Interviewer: The target is the bacterial chemotaxis protein CheY, from Synergistota: MAMRALVVEDDHISAMVIQEILLLMGSADVAENGLVAVEKFRDALERGEPYDCIFLDIMMPKMDGHETLEHIRGIEQERGIWGLDAVKVVMITALGDFDNVKKSFRGQCDAYLVKPIRREKILSAVRDLGFDVP

The starting design is a 92-residue minibinder: GPEEEASELENLLREEVYAAIFAEDPEEREALLRELAKYNPEFIEIVEAMEKAFEEGDEEAFIELMQRALRLIKKIRRRVLEELEEEEERRQ

Predicted starting complex, target first:
Amino acid sequence: MAMRALVVEDDHISAMVIQEILLLMGSADVAENGLVAVEKFRDALERGEPYDCIFLDIMMPKMDGHETLEHIRGIEQERGIWGLDAVKVVMITALGDFDNVKKSFRGQCDAYLVKPIRREKILSAVRDLGFDVP
Amino acid sequence: GPEEEASELENLLREEVYAAIFAEDPEEREALLRELAKYNPEFIEIVEAMEKAFEEGDEEAFIELMQRALRLIKKIRRRVLEELEEEEERRQ
Repeated sequence: MAMRALVVEDDHISAMVIQEILLLMGSADVAENGLVAVEKFRDALERGEPYDCIFLDIMMPKMDGHETLEHIRGIEQERGIWGLDAVKVVMITALGDFDNVKKSFRGQCDAYLVKPIRREKILSAVRDLGFDVP
Repeated sequence: GPEEEASELENLLREEVYAAIFAEDPEEREALLRELAKYNPEFIEIVEAMEKAFEEGDEEAFIELMQRALRLIKKIRRRVLEELEEEEERRQ
């Protein structure tokens, strides 16, 4: 089955790199910040074409990745979406961010990736989440 | 329902792992490890390795161990969810 992904990253080059890799497994949209990400997530649900996986950078201006995740899970809770039906969230973090890493573990994400993002690490994460990888 | 209970268990296990790694009181740490080990003794190895990675400033190892812990927690959640769904079915 083709995977519908959303990449949430304020750095355009980083977003494009991740997006290109995810396109190998299906479709991948980009959101440049948390506010746009929440809007796209809600809109996809309303269209009946929900995302399967979100790659979410922690460090973003205005609305960081932790807050973005809270909003997304809140939308799911309002819709009665749980467990296997809930979107898989992969948090993206950088070394030197121990406080953010600690917060991520207590959050409701499904996996972690460390920058710099490598193709093999993305594919491994997606495979571990149960998606088919070519 | 079963999904909500399984989700609450996952959150509890995440909090207990976090608390064990950063516990300042050795008796509290030991109690947390005993609770985690009831679900899977592998948690003891994971917490000990995470503590070492943190002390050495090895962030990459720490994050990899966090992923290992999360995979174990998700496996436990899946098992418990199956048991809860079977129990609910029998009550009907």

How does it sit?

Designer: Mainly through helices 1 and 4. Binder V17, F62, M66 and A69 cover the target helix bearing F98, V101 and F105, while I63, Q67 and L70 meet the strand around target Y112. Binder R14 hydrogen-bonds to a neighboring target loop. All structures and outcomes here are computer predictions, not laboratory measurements.

Interviewer: What does G57K/Q67N/A69H do?

Designer: It is predicted to bind more tightly and becomes the best design so far. Loop residue K57 reaches target F98, H69 stays against target F105, and the shorter N67 keeps the hydrogen bond to target Y112's backbone. Helix 1 also covers more of that F105, which may help.

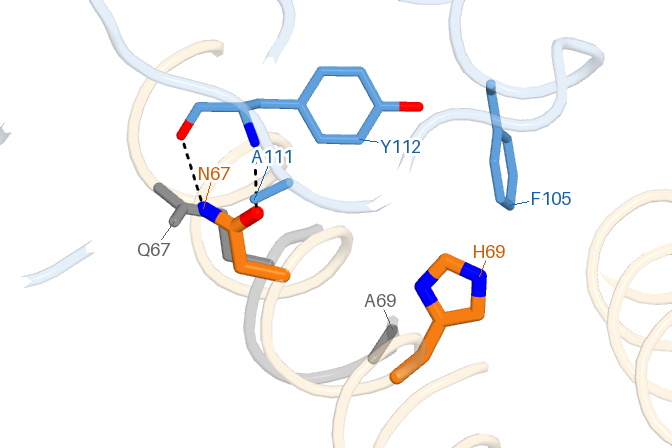
Q67N and A69H near target F105 and Y112, with old side chains gray, new ones orange and target residues blue. Only one of the repeated predictions is pictured each time, with dashes for its possible hydrogen bonds; the discussion ignores those that don't recur across predictions.

Interviewer: And adding E4Q/S7D/K74R?

Designer: Predicted affinity is higher, so these carry forward. In helix 1, D7 gains a hydrogen bond to target G83's backbone, while Q4 makes no lasting contact. R74 trades a salt bridge with target D110 for a bond to its backbone. No mutation can be credited alone.

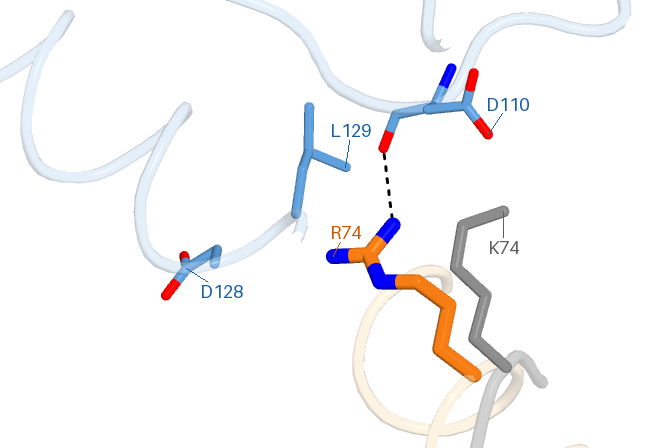
K74R near target D110.

Interviewer: What about D7T/E59M/N67F?

Designer: That is predicted to bind far more weakly. All three give up hydrogen bonds to the target backbone: T7 at G83, M59 at G96 through F98, and F67 at Y112. Their nonpolar contacts apparently don't compensate.

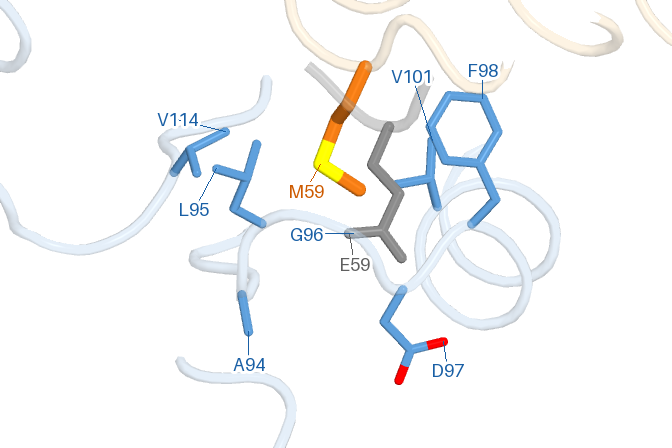
E59M beside target L95 to F98.

Interviewer: How does Y18F/I21V/E60L fare?

Designer: Predicted affinity rises, making this the best design so far, and subsequent steps start here. F18 and V21 still touch target F105, and L60 only grazes target L95 and V114. Losing a hydroxyl and a charge may suit this nonpolar surface, but the contacts explain little.

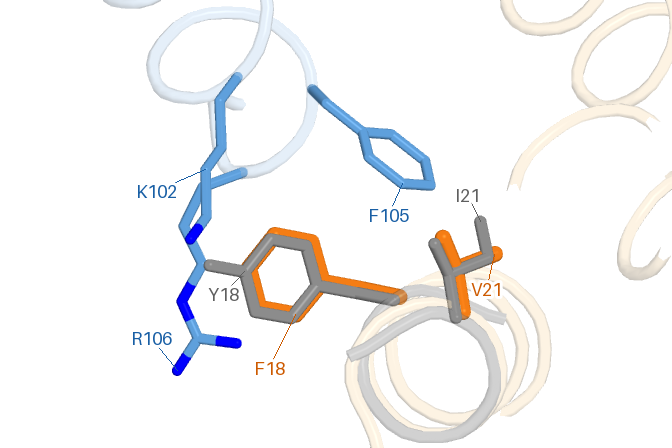
Y18F and I21V near target F105 and R106.

Interviewer: Next, R14Q/E59K/R71V?

Designer: Predicted affinity is much lower. Q14 loses arginine's bond to target C109's backbone and its salt bridge with target D110. K59 pairs with target D99 but drops its backbone bonds, and V71 rests against target D128. The lost polar anchors probably matter.

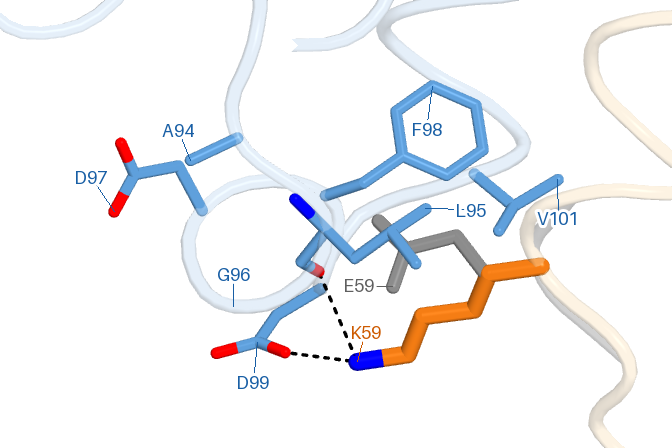
E59K near target G96, D97 and D99.

Interviewer: And D7R/R14E/R71Q/R77H?

Designer: Binding is predicted to be far weaker. E14 forfeits the same arginine contacts, and R7 brings positive charge close to the target's R73, so both charge reversals look unfavorable. H77 shifts from target L84 to G83, while Q71 remains peripheral.

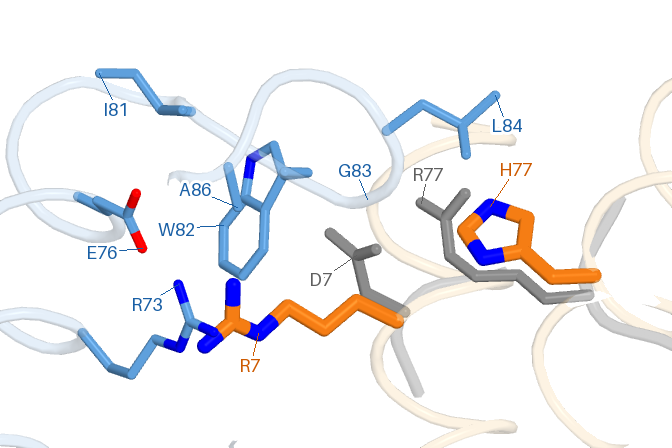
D7R and R77H near target R73, W82 and L84, with the old binder overlaid on the new pose.

Interviewer: What happens with F18N/I63V/L70F?

Designer: Predicted affinity falls sharply. N18 puts a polar amide against target F105 in place of a ring, and the bulkier F70 leaves target Y112 for C109 and A111. Either could hurt. V63 keeps isoleucine's partners and adds target Y112.

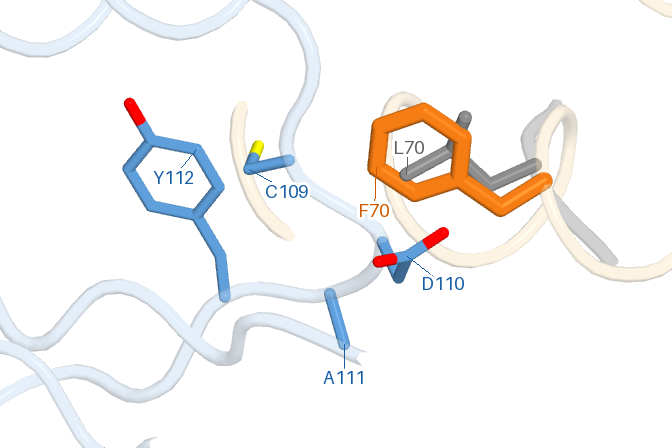
L70F among target C109 to Y112.

Interviewer: How about K57I/I63L/N67A?

Designer: It is predicted to bind much more weakly. I57 sits closer to target F98, but L63 loses target V114, and A67 has no amide to bond with target Y112. Binder L70 leaves that tyrosine too, suggesting a loosened grip on the strand.

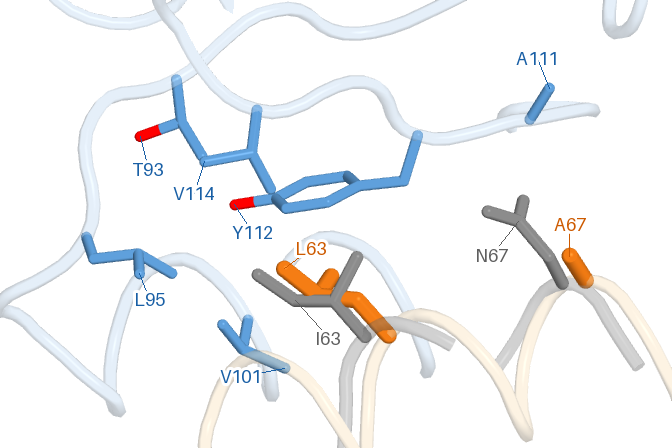
I63L and N67A near target Y112 and V114.

Interviewer: And F18L/F22P/F54I?

Designer: The predicted loss of affinity is large. L18 and P22 no longer engage target F105, and I54, in helix 3, keeps target F98 but loses K102. The rings probably supplied needed reach, and proline can also distort helix 1.

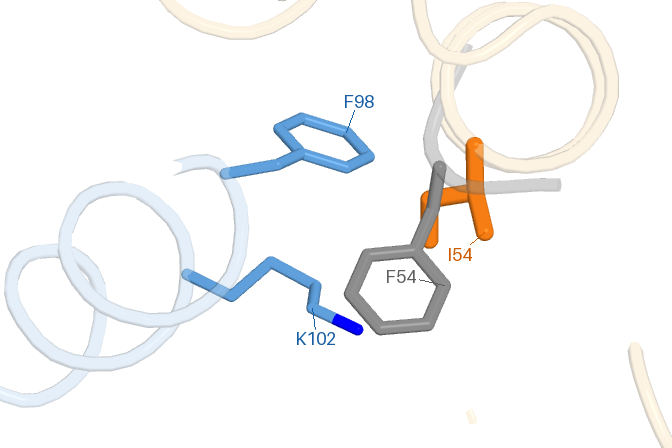
F54I near target F98 and K102.

Interviewer: What comes of N67R/H69I/R71N?

Designer: Far weaker predicted binding. R67 abandons target Y112 for a salt bridge with target D128, which N71 only brushes. I69 hardly reaches target F105, and binder V21 and F22 lose that ring as well. The salt bridge seems a poor exchange.

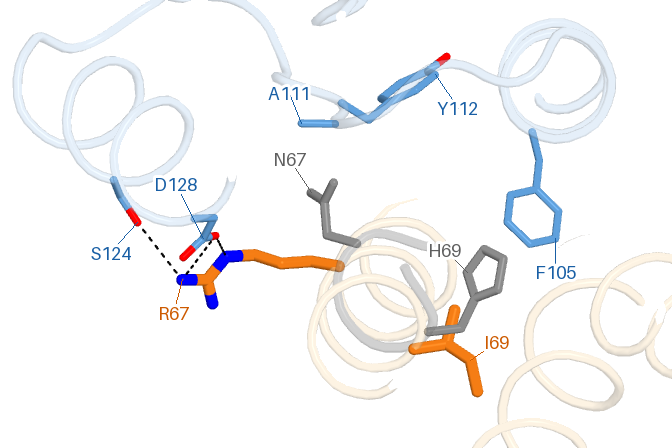
N67R and H69I with target F105, Y112 and D128.

Interviewer: Then M50R/F54W/L60H?

Designer: Predicted affinity drops steeply. R50 and W54 keep their partners and H60 stays marginal, but binder V21 and F62 come off target F105. Extra charge and bulk in helix 3 may disturb the fit around that ring.

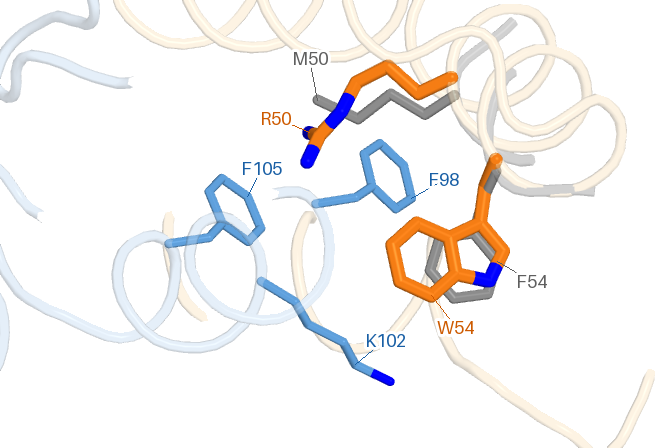
F54W and M50R near target F98, K102 and F105.

Interviewer: What about F54L/E59A/F62N/R74F?

Designer: This is predicted to bind more weakly. L54 moves from target F98 and K102 to V101, while A59 and N62 only skim F98, plausibly leaving it undercovered. F74 still touches target D110, but its ring cannot replace the hydrogen bond.

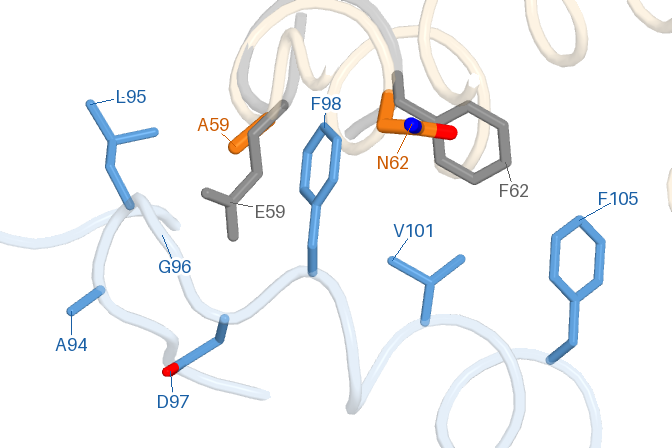
E59A and F62N near target F98 and V101.

Interviewer: And V17A/I63N/N67Q?

Designer: Predicted affinity is far lower. A17 scarcely meets target F105, and polar N63 loses target V101. Q67 touches target Y112 without the hydrogen bond. Glutamine made that bond in the starting design, so its success may depend on its neighbors.

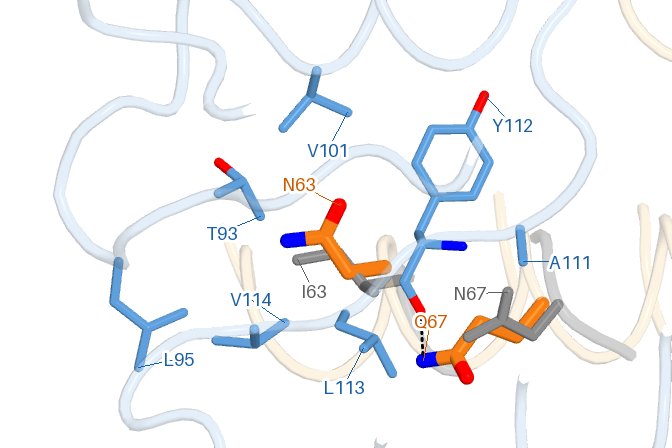
I63N and N67Q near target V101, Y112 and V114.

Interviewer: How does F22S/L60M/I63M do?

Designer: It is predicted to bind far more weakly. M60 meets target L95 and M63 spreads to target T93 and Y112, but little S22 loses target K102 and F105. Added contact along helix 4 apparently cannot offset the missing ring, or methionine fits poorly there.

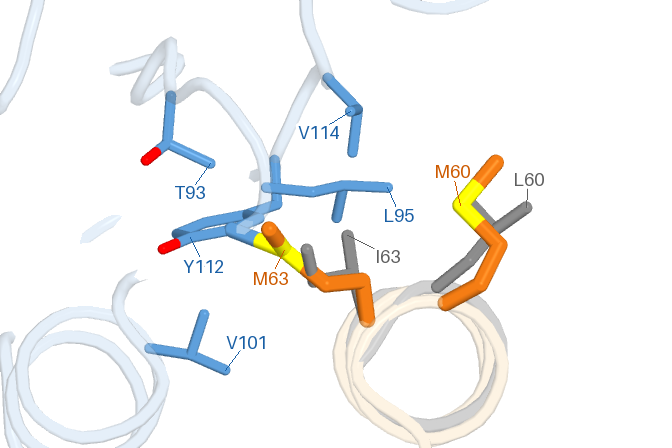
I63M and L60M near target T93, L95 and V114.

Interviewer: Next, E59Q/F62L/I63V?

Designer: Predicted affinity is essentially unchanged, so the best design so far stays. Q59 bonds to the target backbone at A94, G96 and D97, suggesting that charge is unnecessary here. L62 loses target F105, but binder F54 picks it up, and V63 again adds target Y112.

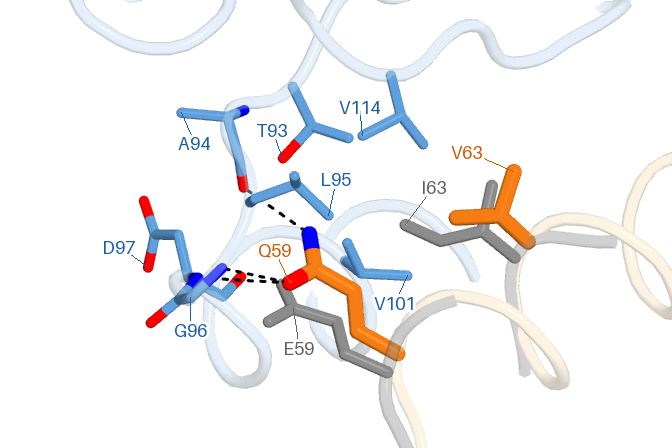
E59Q and I63V near target A94 to D97 and V114.

Interviewer: And R14L/F54I/N67Y?

Designer: Binding is predicted to be much weaker, and the binder's placement is too uncertain to read contacts from. Removing the R14 and N67 hydrogen-bonding groups together with the F54 ring is a plausible cause.

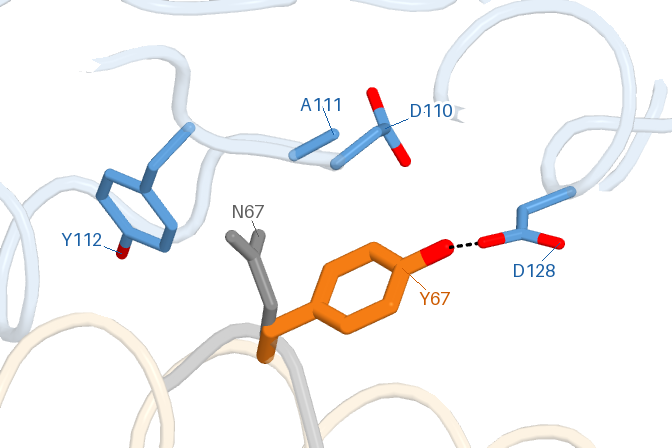
N67Y near target Y112 and D128.

Interviewer: What does D7Q/E59M/F62M/L70A give?

Designer: Much lower predicted affinity. Q7 bonds to target G83, but M59 loses its backbone bonds, M62 keeps only target V101, and A70 no longer reaches target Y112. Binder R14 also loses its salt bridge, so the damage may be spread out.

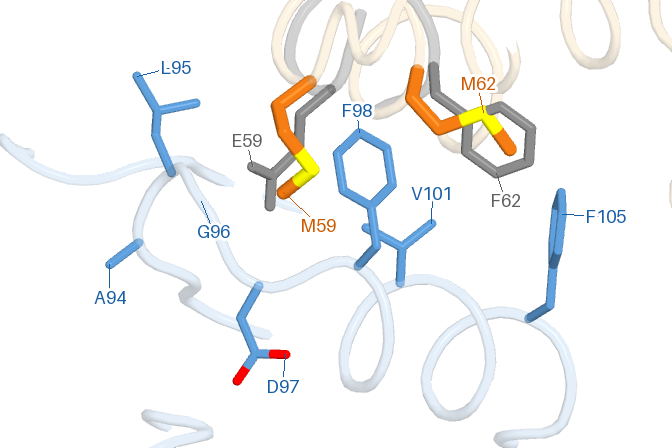
E59M and F62M near target F98, V101 and F105.

Interviewer: How about E59V/I63V/L70A?

Designer: It is predicted to bind more weakly. V59 keeps target L95 and F98 without hydrogen bonds, and V63 adds target Y112. A70 again loses that tyrosine and binder R14 its salt bridge, hinting that leucine supports this corner.

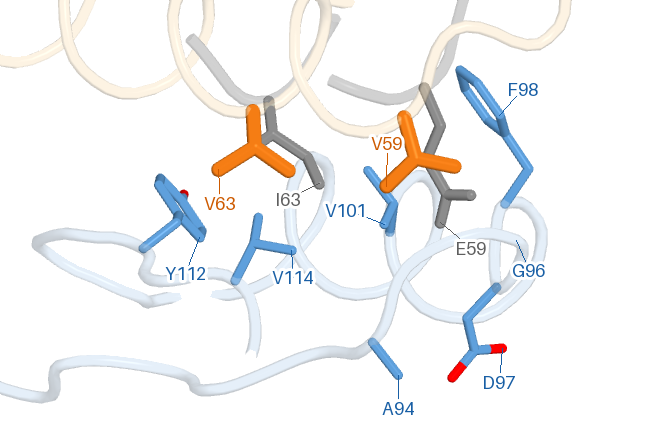
E59V and I63V near target F98, Y112 and V114.

Interviewer: And L12E/E59V/F62M/I63V?

Designer: This is predicted to bind more tightly and is kept. V59 lies against target L95 and F98, M62 against F98, V101 and K102, and V63 against Y112 and V114. E12 has no lasting target contact. The previous step had the same valines, so retaining L70 may matter, though E12 and M62 also differ. Hydrogen bonds from position 59 appear dispensable in this combination.

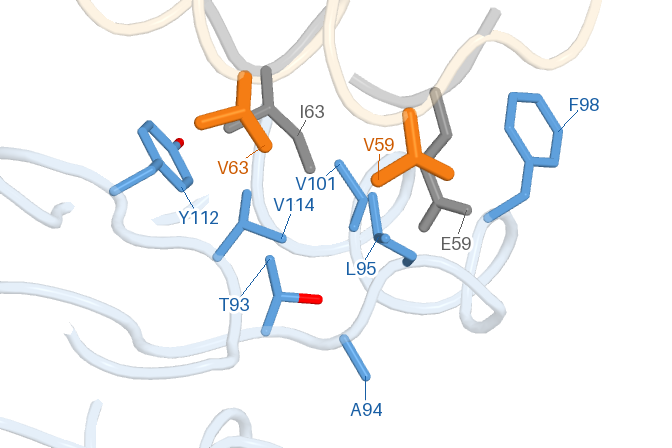
E59V and I63V near target L95, F98 and V114.

Interviewer: Which design comes out best overall?

Designer: That one, with a confidently modelled interface and far higher predicted affinity than the start: GPEQEADELENELREEVFAAVFAEDPEEREALLRELAKYNPEFIEIVEAMEKAFEEKDVLAMVELMNRHLRLIRKIRRRVLEELEEEEERRQ

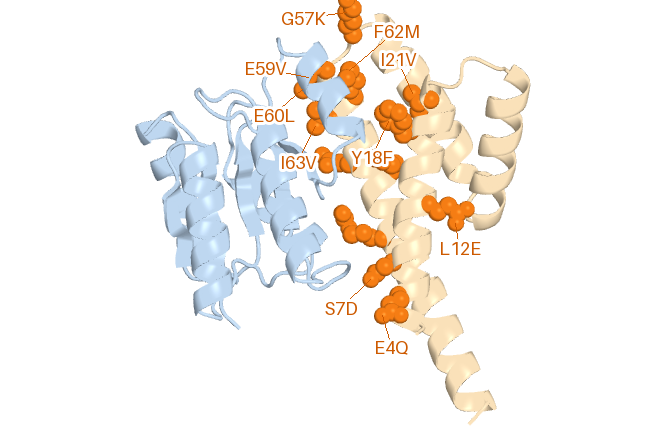
The final complex, with target pale blue, binder pale orange and side chains that differ from the start as orange spheres.

Interviewer: So what does this target want?

Designer: The predictions favor a largely nonpolar cradle around target F98, V101 and F105: aromatic rings at binder 18, 22 and 54, methionines at 50 and 66, and methionine, phenylalanine or leucine at 62, with V21 and H69 alongside. Along the target's Y112 strand, they favor valine or isoleucine at 63, leucine at 70, and asparagine at 67 to bond with the backbone. Arginines at 14 and 74 hold the target backbone at C109 and D110. Position 59 accepts glutamate, glutamine or, in a suitable setting, valine.

They disfavor replacing R14 or N67, shrinking those rings, changing the bulk of L70, and putting positive charge at 7 or 50. Since the mutations came in groups, each of these preferences is an inference.